Student: The target is a DNA-binding helix-turn-helix protein from Providencia.

Target sequence: MDKHVYCEYFNVIGDGENLYKNLTSKQQLSLIIGRQIYFIRKARCMTGKQLGEQLNVSQQQISRYENGVCHIDVDTLIRLLYILDMPIDQFFSQVSVRLSQQFPATYAKYHSLFIPVVDSSNNEYRLIKSKG

Starting minibinder: QSEEERISRWILEIHVTDKNINLLSSGYGVVELSRKEIKERLAEIKKEAEAKGIEVQDDDDEDDEDPDFLNLALFYEGPDGKEYAEFIFLRKIQ

Folding the sequences together gives this model.
Amino acid sequence: MDKHVYCEYFNVIGDGENLYKNLTSKQQLSLIIGRQIYFIRKARCMTGKQLGEQLNVSQQQISRYENGVCHIDVDTLIRLLYILDMPIDQFFSQVSVRLSQQFPATYAKYHSLFIPVVDSSNNEYRLIKSKG
Amino acid sequence: QSEEERISRWILEIHVTDKNINLLSSGYGVVELSRKEIKERLAEIKKEAEAKGIEVQDDDDEDDEDPDFLNLALFYEGPDGKEYAEFIFLRKIQ
């Protein structure tokens, strides 16, 4: 669907992107992680209630995770990705791409953590030309 | 009148991905509407999508819904024959 259709539905009055740029790098990272969880959950046809039941938390707590408004413990994130059948390396690769597109300054801060082993191996010069 | 009818500021996010959740595009906006009006707009989008045979996913469990986070997900086949996911987020700023 064309993004311009939603401007009619919602009477958009301004660019929301600037509001997110006032968030700290930590908050921006939490937001990207949470949105990625939401996208995966929806793609698996799983409701927030169903995911909450498997994690033994409320649907509201799932929403808080997905909005990036509360921290997700590392063990909880591992359990989330297991339930959602998402490999953790693939998840963070997708987070890296999102972060580079949405919050490039925060991406630059953490970029060295997302460089795959292939970037540091026999294809380094080709990987310099890839997004990362 | 009620909190549901109180005009508030919301961030609108529109995200389009391929079927593997690789991000293809994002859009952002600021919206000044009540929660009631946003729900009406999302219901209109859902109705139009379903009339076209587009799969729509909202959060089915309405009893425990986060009142400050409203959303809709659409799953469709594009004119190129490829599958896409489109996510609509509204998050209250205050």

Tutor: All structures and binding outcomes here are computer predictions, based on how a model rates the interface, rather than measurements.

Student: What does E62->D do in a binder loop?

Tutor: Predicted affinity is about the same. E62 has no steady partner, while the shorter aspartate hydrogen-bonds to the target's Q59. That brings no evident benefit, so the starting sequence remains the working design.

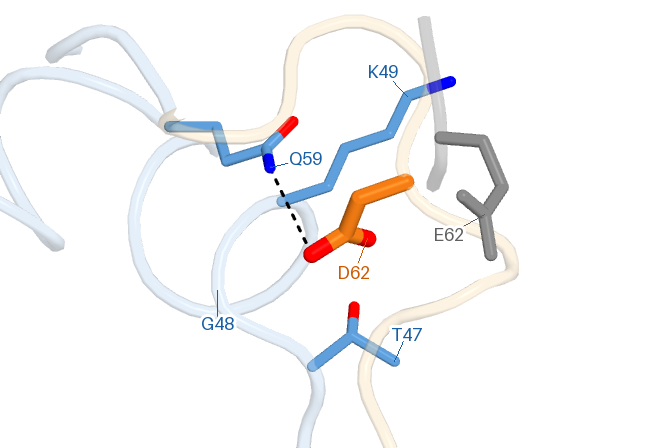
E62->D near target T47, G48, K49 and Q59, with the old side chain gray, the new one orange and target residues blue. Each close-up shows one of several predicted models, with close polar atoms joined by dashes; the discussion ignores those that don't recur across predictions.

Student: And F89->L, in the fifth strand?

Tutor: Predicted affinity increases. Phenylalanine lies against the target's R35, Y38 and F39, and leucine keeps R35 and Y38. A smaller, flexible hydrophobic group may fit this helix face more comfortably, though the contacts alone don't explain the gain. This mutant becomes the working design.

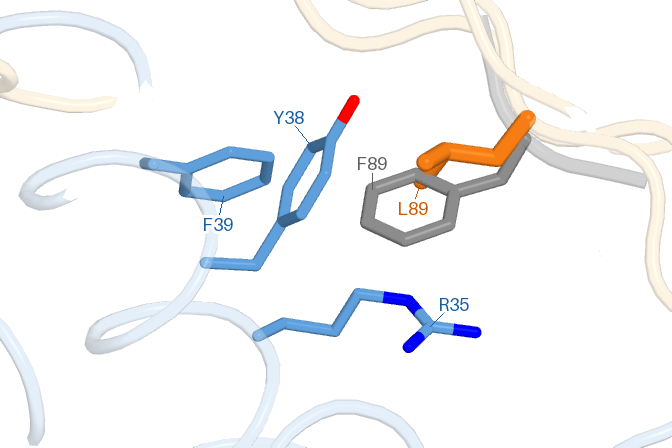
F89->L beside target R35, Y38 and F39.

Student: What about Y28->Q with Y76->V, in the second and fourth strands?

Tutor: Predicted affinity holds steady. Glutamine keeps the tyrosine's hydrogen bond to target Q102, bonds to the backbone of G16 instead of resting on it, and trades Y20 for L19. Y76 only grazes target M1, and valine finds no stable partner. Neither ring seems essential, but neither substitution is kept.

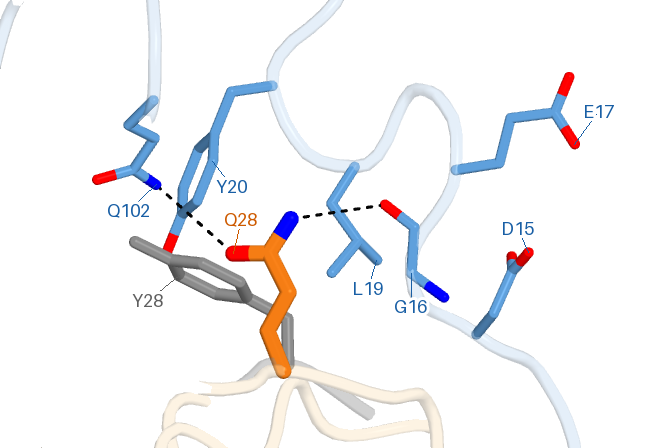
Y28->Q among target G16, L19, Y20 and Q102.

Student: How does E62->D fare now that L89 is present?

Tutor: Again, predicted affinity hardly moves. Aspartate settles against the target's K49 and Q59, which glutamate only brushes, but closer contact from this loop seems to add little. E62 stays.

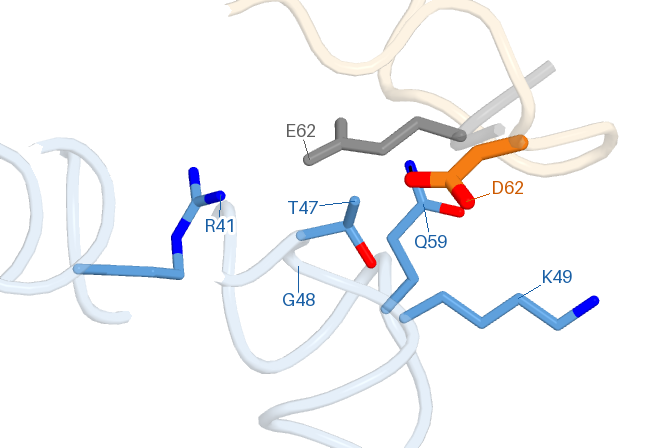
E62->D near target R41, K49 and Q59.

Student: What happens with L89->I and L90->T in the fifth strand?

Tutor: Predicted affinity is far lower, and the mutant is dropped. The leucines cover the target's R35, Y38 and F10, whereas the mutant has no reliable binding pose. Isoleucine's branching may fit poorly at 89, or threonine may be too polar for F10. The pair can't tell us which.

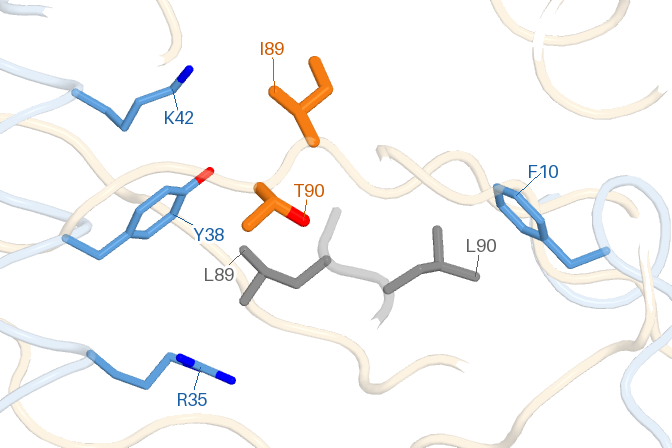
L89->I and L90->T laid onto the working design's pose, with target F10, R35, Y38 and K42.

Student: And I88->V, on the same strand?

Tutor: Predicted affinity is essentially unchanged. Valine is one carbon smaller but still reaches the target's Y6 and F10, apparently covering those rings adequately. We keep I88.

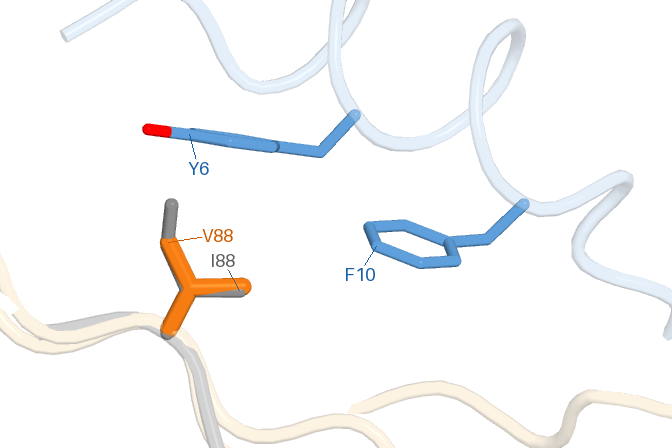
I88->V against target Y6 and F10.

Student: What about L90->I?

Tutor: Predicted affinity stays level, so L90 remains. Both side chains rest on target F10. Branching near the backbone is therefore tolerated at 90, which points to threonine's polarity or smaller size, or the change at 89, for the earlier drop.

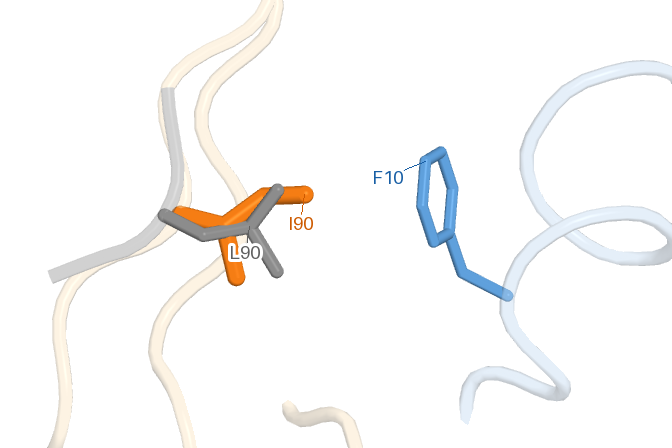
L90->I against target F10.

Student: What do S26->T in the second strand and E65->A in a loop do?

Tutor: Predicted affinity is higher, and both enter the working design. Position 26 keeps its backbone hydrogen bond to target K3, while 65 only skims the target around Q59 and Q60, before and after. Binder L89 now also reaches target F39, though binder D59 loses its salt bridge to target K42. Threonine may steady the strand, or alanine may ease repulsion in an acidic loop, but neither can be credited alone.

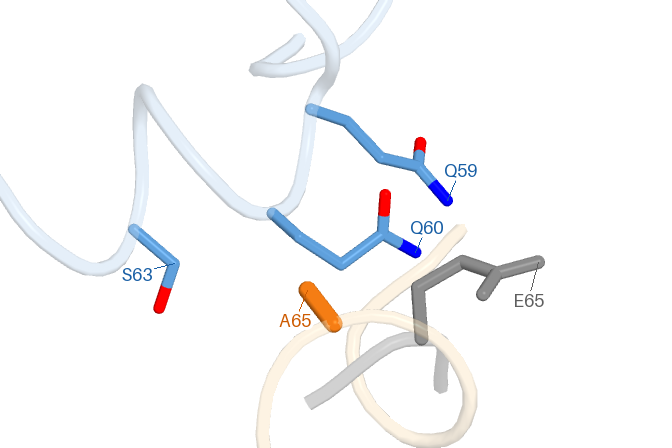
E65->A near target Q59, Q60 and S63.

Student: How about E44->I in the first helix with D61->Y in the acidic loop?

Tutor: There is little change in predicted affinity. Both original residues make only glancing contact. Isoleucine leans on target Y9, and tyrosine hydrogen-bonds to the target's R41 and E66 while lying against G48, Q59 and S63. Losses elsewhere, including binder L89's contact with target F39, may offset this. Neither is adopted.

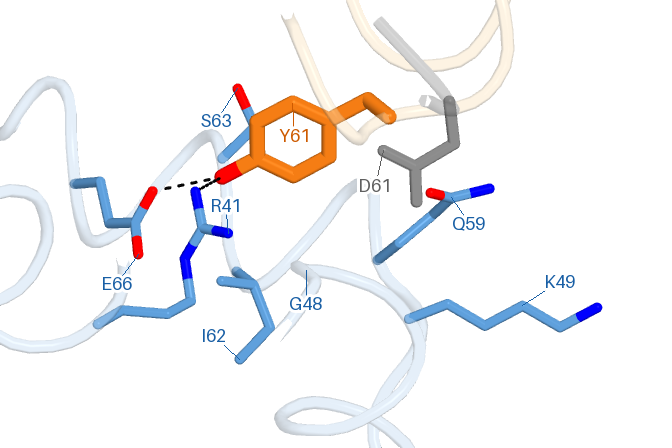
D61->Y among target R41, G48, Q59, S63 and E66.

Student: And N71->S, in the fourth strand?

Tutor: Predicted affinity is comparable. Serine keeps the hydrogen bond to target Y38 but no longer packs against it, suggesting that this packing is dispensable. N71 stays.

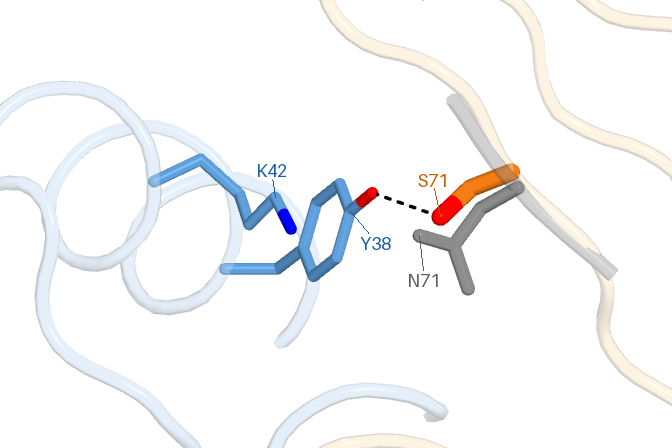
N71->S beside target Y38 and K42.

Student: What does I11->L do in the first strand?

Tutor: Predicted affinity decreases, so I11 stays. Leucine still meets the target's L19 and Y20 and even adds G16. However, binder I21 and N22 lose hydrogen bonds to target Q36 and Q94, and binder V30 leaves target L19. Isoleucine favors strands and may hold this region in better alignment.

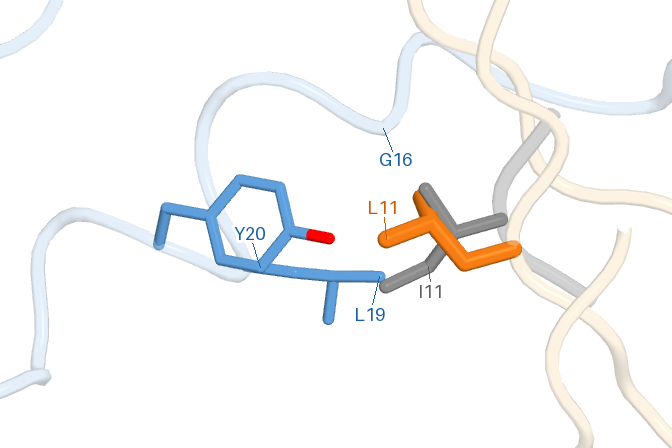
I11->L beside target G16, L19 and Y20.

Student: What about I21->N, in a loop, with L89->A?

Tutor: This mutant has lower predicted affinity and is set aside. I21 sits on the target's F39 and A43, with a backbone hydrogen bond to Q36, while asparagine merely grazes them. Alanine loses leucine's hold on target R35, Y38 and F39. Less hydrophobic cover on this helix is the likely cause, though either substitution could be responsible.

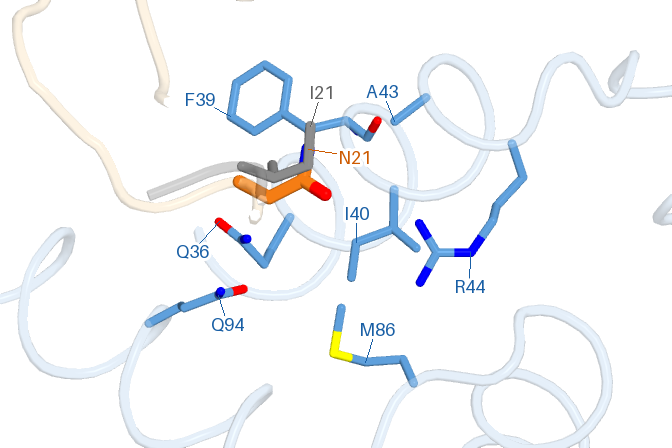
I21->N near target Q36, F39, I40 and A43.

Student: And E55->I, in the third strand?

Tutor: Predicted affinity is much the same. Glutamate just brushes target C45, and isoleucine has no lasting contact, so this position seems peripheral. E55 remains.

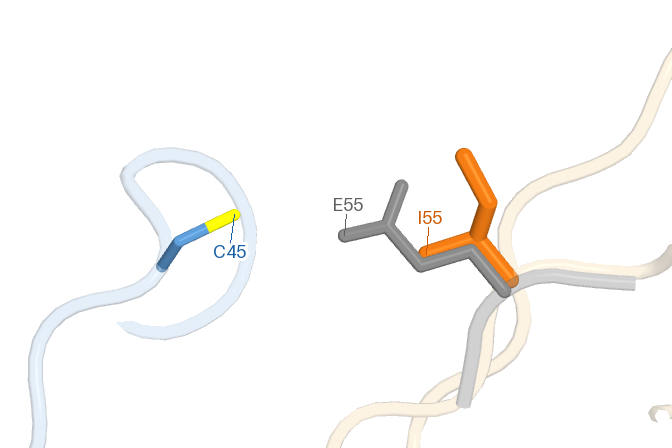
E55->I near target C45.

Student: What happens with I21->V plus I45->V in the first helix?

Tutor: Predicted affinity shows no real shift, and both isoleucines stay. V21 keeps the backbone bond to target Q36 and the contact with F39, exchanging A43 for I40. V45 still touches target Y6 and Y9 but no longer reaches F10. Smaller hydrophobic groups appear sufficient here.

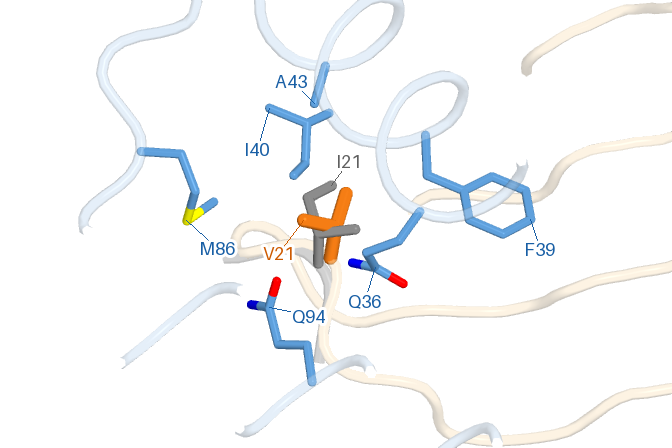
I21->V among target Q36, F39, I40 and A43.

Student: How about E13->I in the first strand with F87->D in the fifth?

Tutor: Predicted affinity decreases sharply, and the mutant is discarded. Isoleucine still touches target Y20 but loses glutamate's hydrogen bond to it and the salt bridge to target R35. Aspartate hydrogen-bonds to target Y38, yet puts a charge against F39 where a ring used to sit. The whole pose shifts. Either the lost charge pair or the poorly accommodated new charge could explain this.

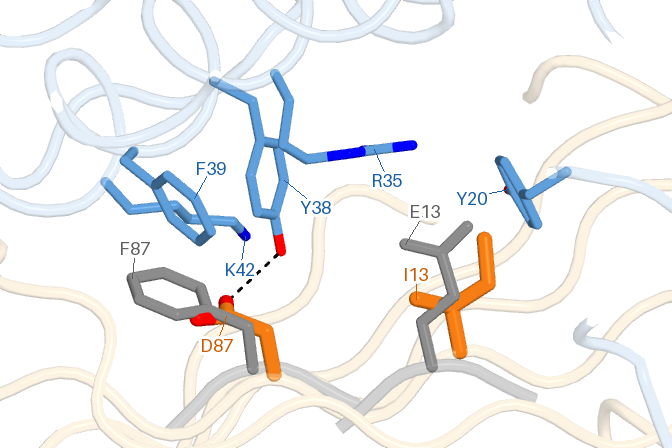
E13->I and F87->D with target Y20, R35, Y38, F39 and K42.

Student: And R9->L in the first strand with R41->N in the first helix?

Tutor: Predicted affinity is similar. R9 has no steady partner, and leucine only skims target I13. Like arginine, N41 hydrogen-bonds to the backbone of target Y9 and rests on Y9 and F10, so positive charge seems unnecessary there. Neither is carried forward.

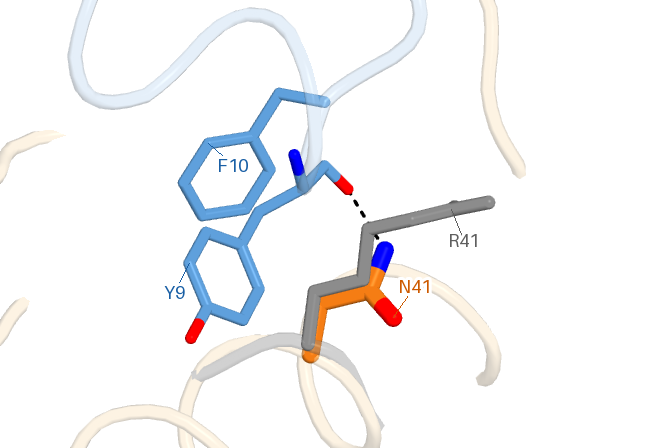
R41->N beside target Y9 and F10.

Student: What does I45->V do alone?

Tutor: It leaves predicted affinity about where it is. Valine again keeps the target's Y6 and Y9 and loses F10, which other binder residues presumably cover well enough. I45 stays.

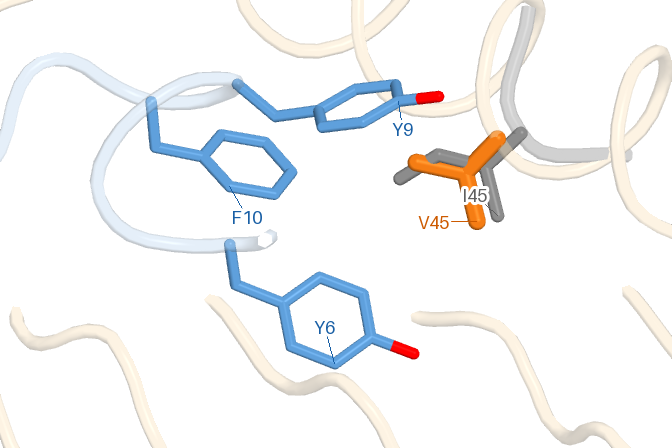
I45->V beside target Y6, Y9 and F10.

Student: Which design is best overall?

Tutor: The working design carrying F89->L, S26->T and E65->A. Its predicted affinity is far higher than the starting design's, and its interface is modelled with confidence.

Final sequence: QSEEERISRWILEIHVTDKNINLLSTGYGVVELSRKEIKERLAEIKKEAEAKGIEVQDDDDEDDADPDFLNLALFYEGPDGKEYAEFILLRKIQ

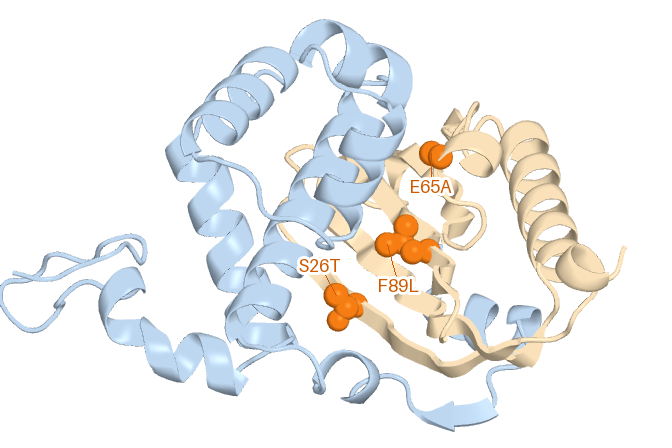
The final complex, with the target pale blue, the binder pale orange and the side chains that differ from the start as orange spheres.

Student: So what does this target want from a binder?

Tutor: The predictions favor hydrophobic cover over its aromatic patches. Target Y6, Y9 and F10 are covered by binder residues including L12, I14, L33, L42, I45, I88 and L90, with room for valine at 45 or 88 and isoleucine at 90. The target helix bearing R35, Y38 and F39 takes binder I21, F69, F87 and L89. Leucine is preferred to phenylalanine at 89, and isoleucine to leucine at 11, beside target L19 and Y20.

Polar partners complete the modelled interface: binder E13 meets target Y20 and R35, Y28 and N71 hydrogen-bond to target Q102 and Y38, and V30 pairs its backbone with target I13 and G14. T26 and A65 are favored as a pair, while extra contacts from 61 and 62 bring no clear predicted gain.

The predictions warn against putting polar or charged groups at 21, 87 or 90, replacing L89 with alanine or isoleucine, and removing E13's charge, although each of these warnings comes from a mutant with two substitutions.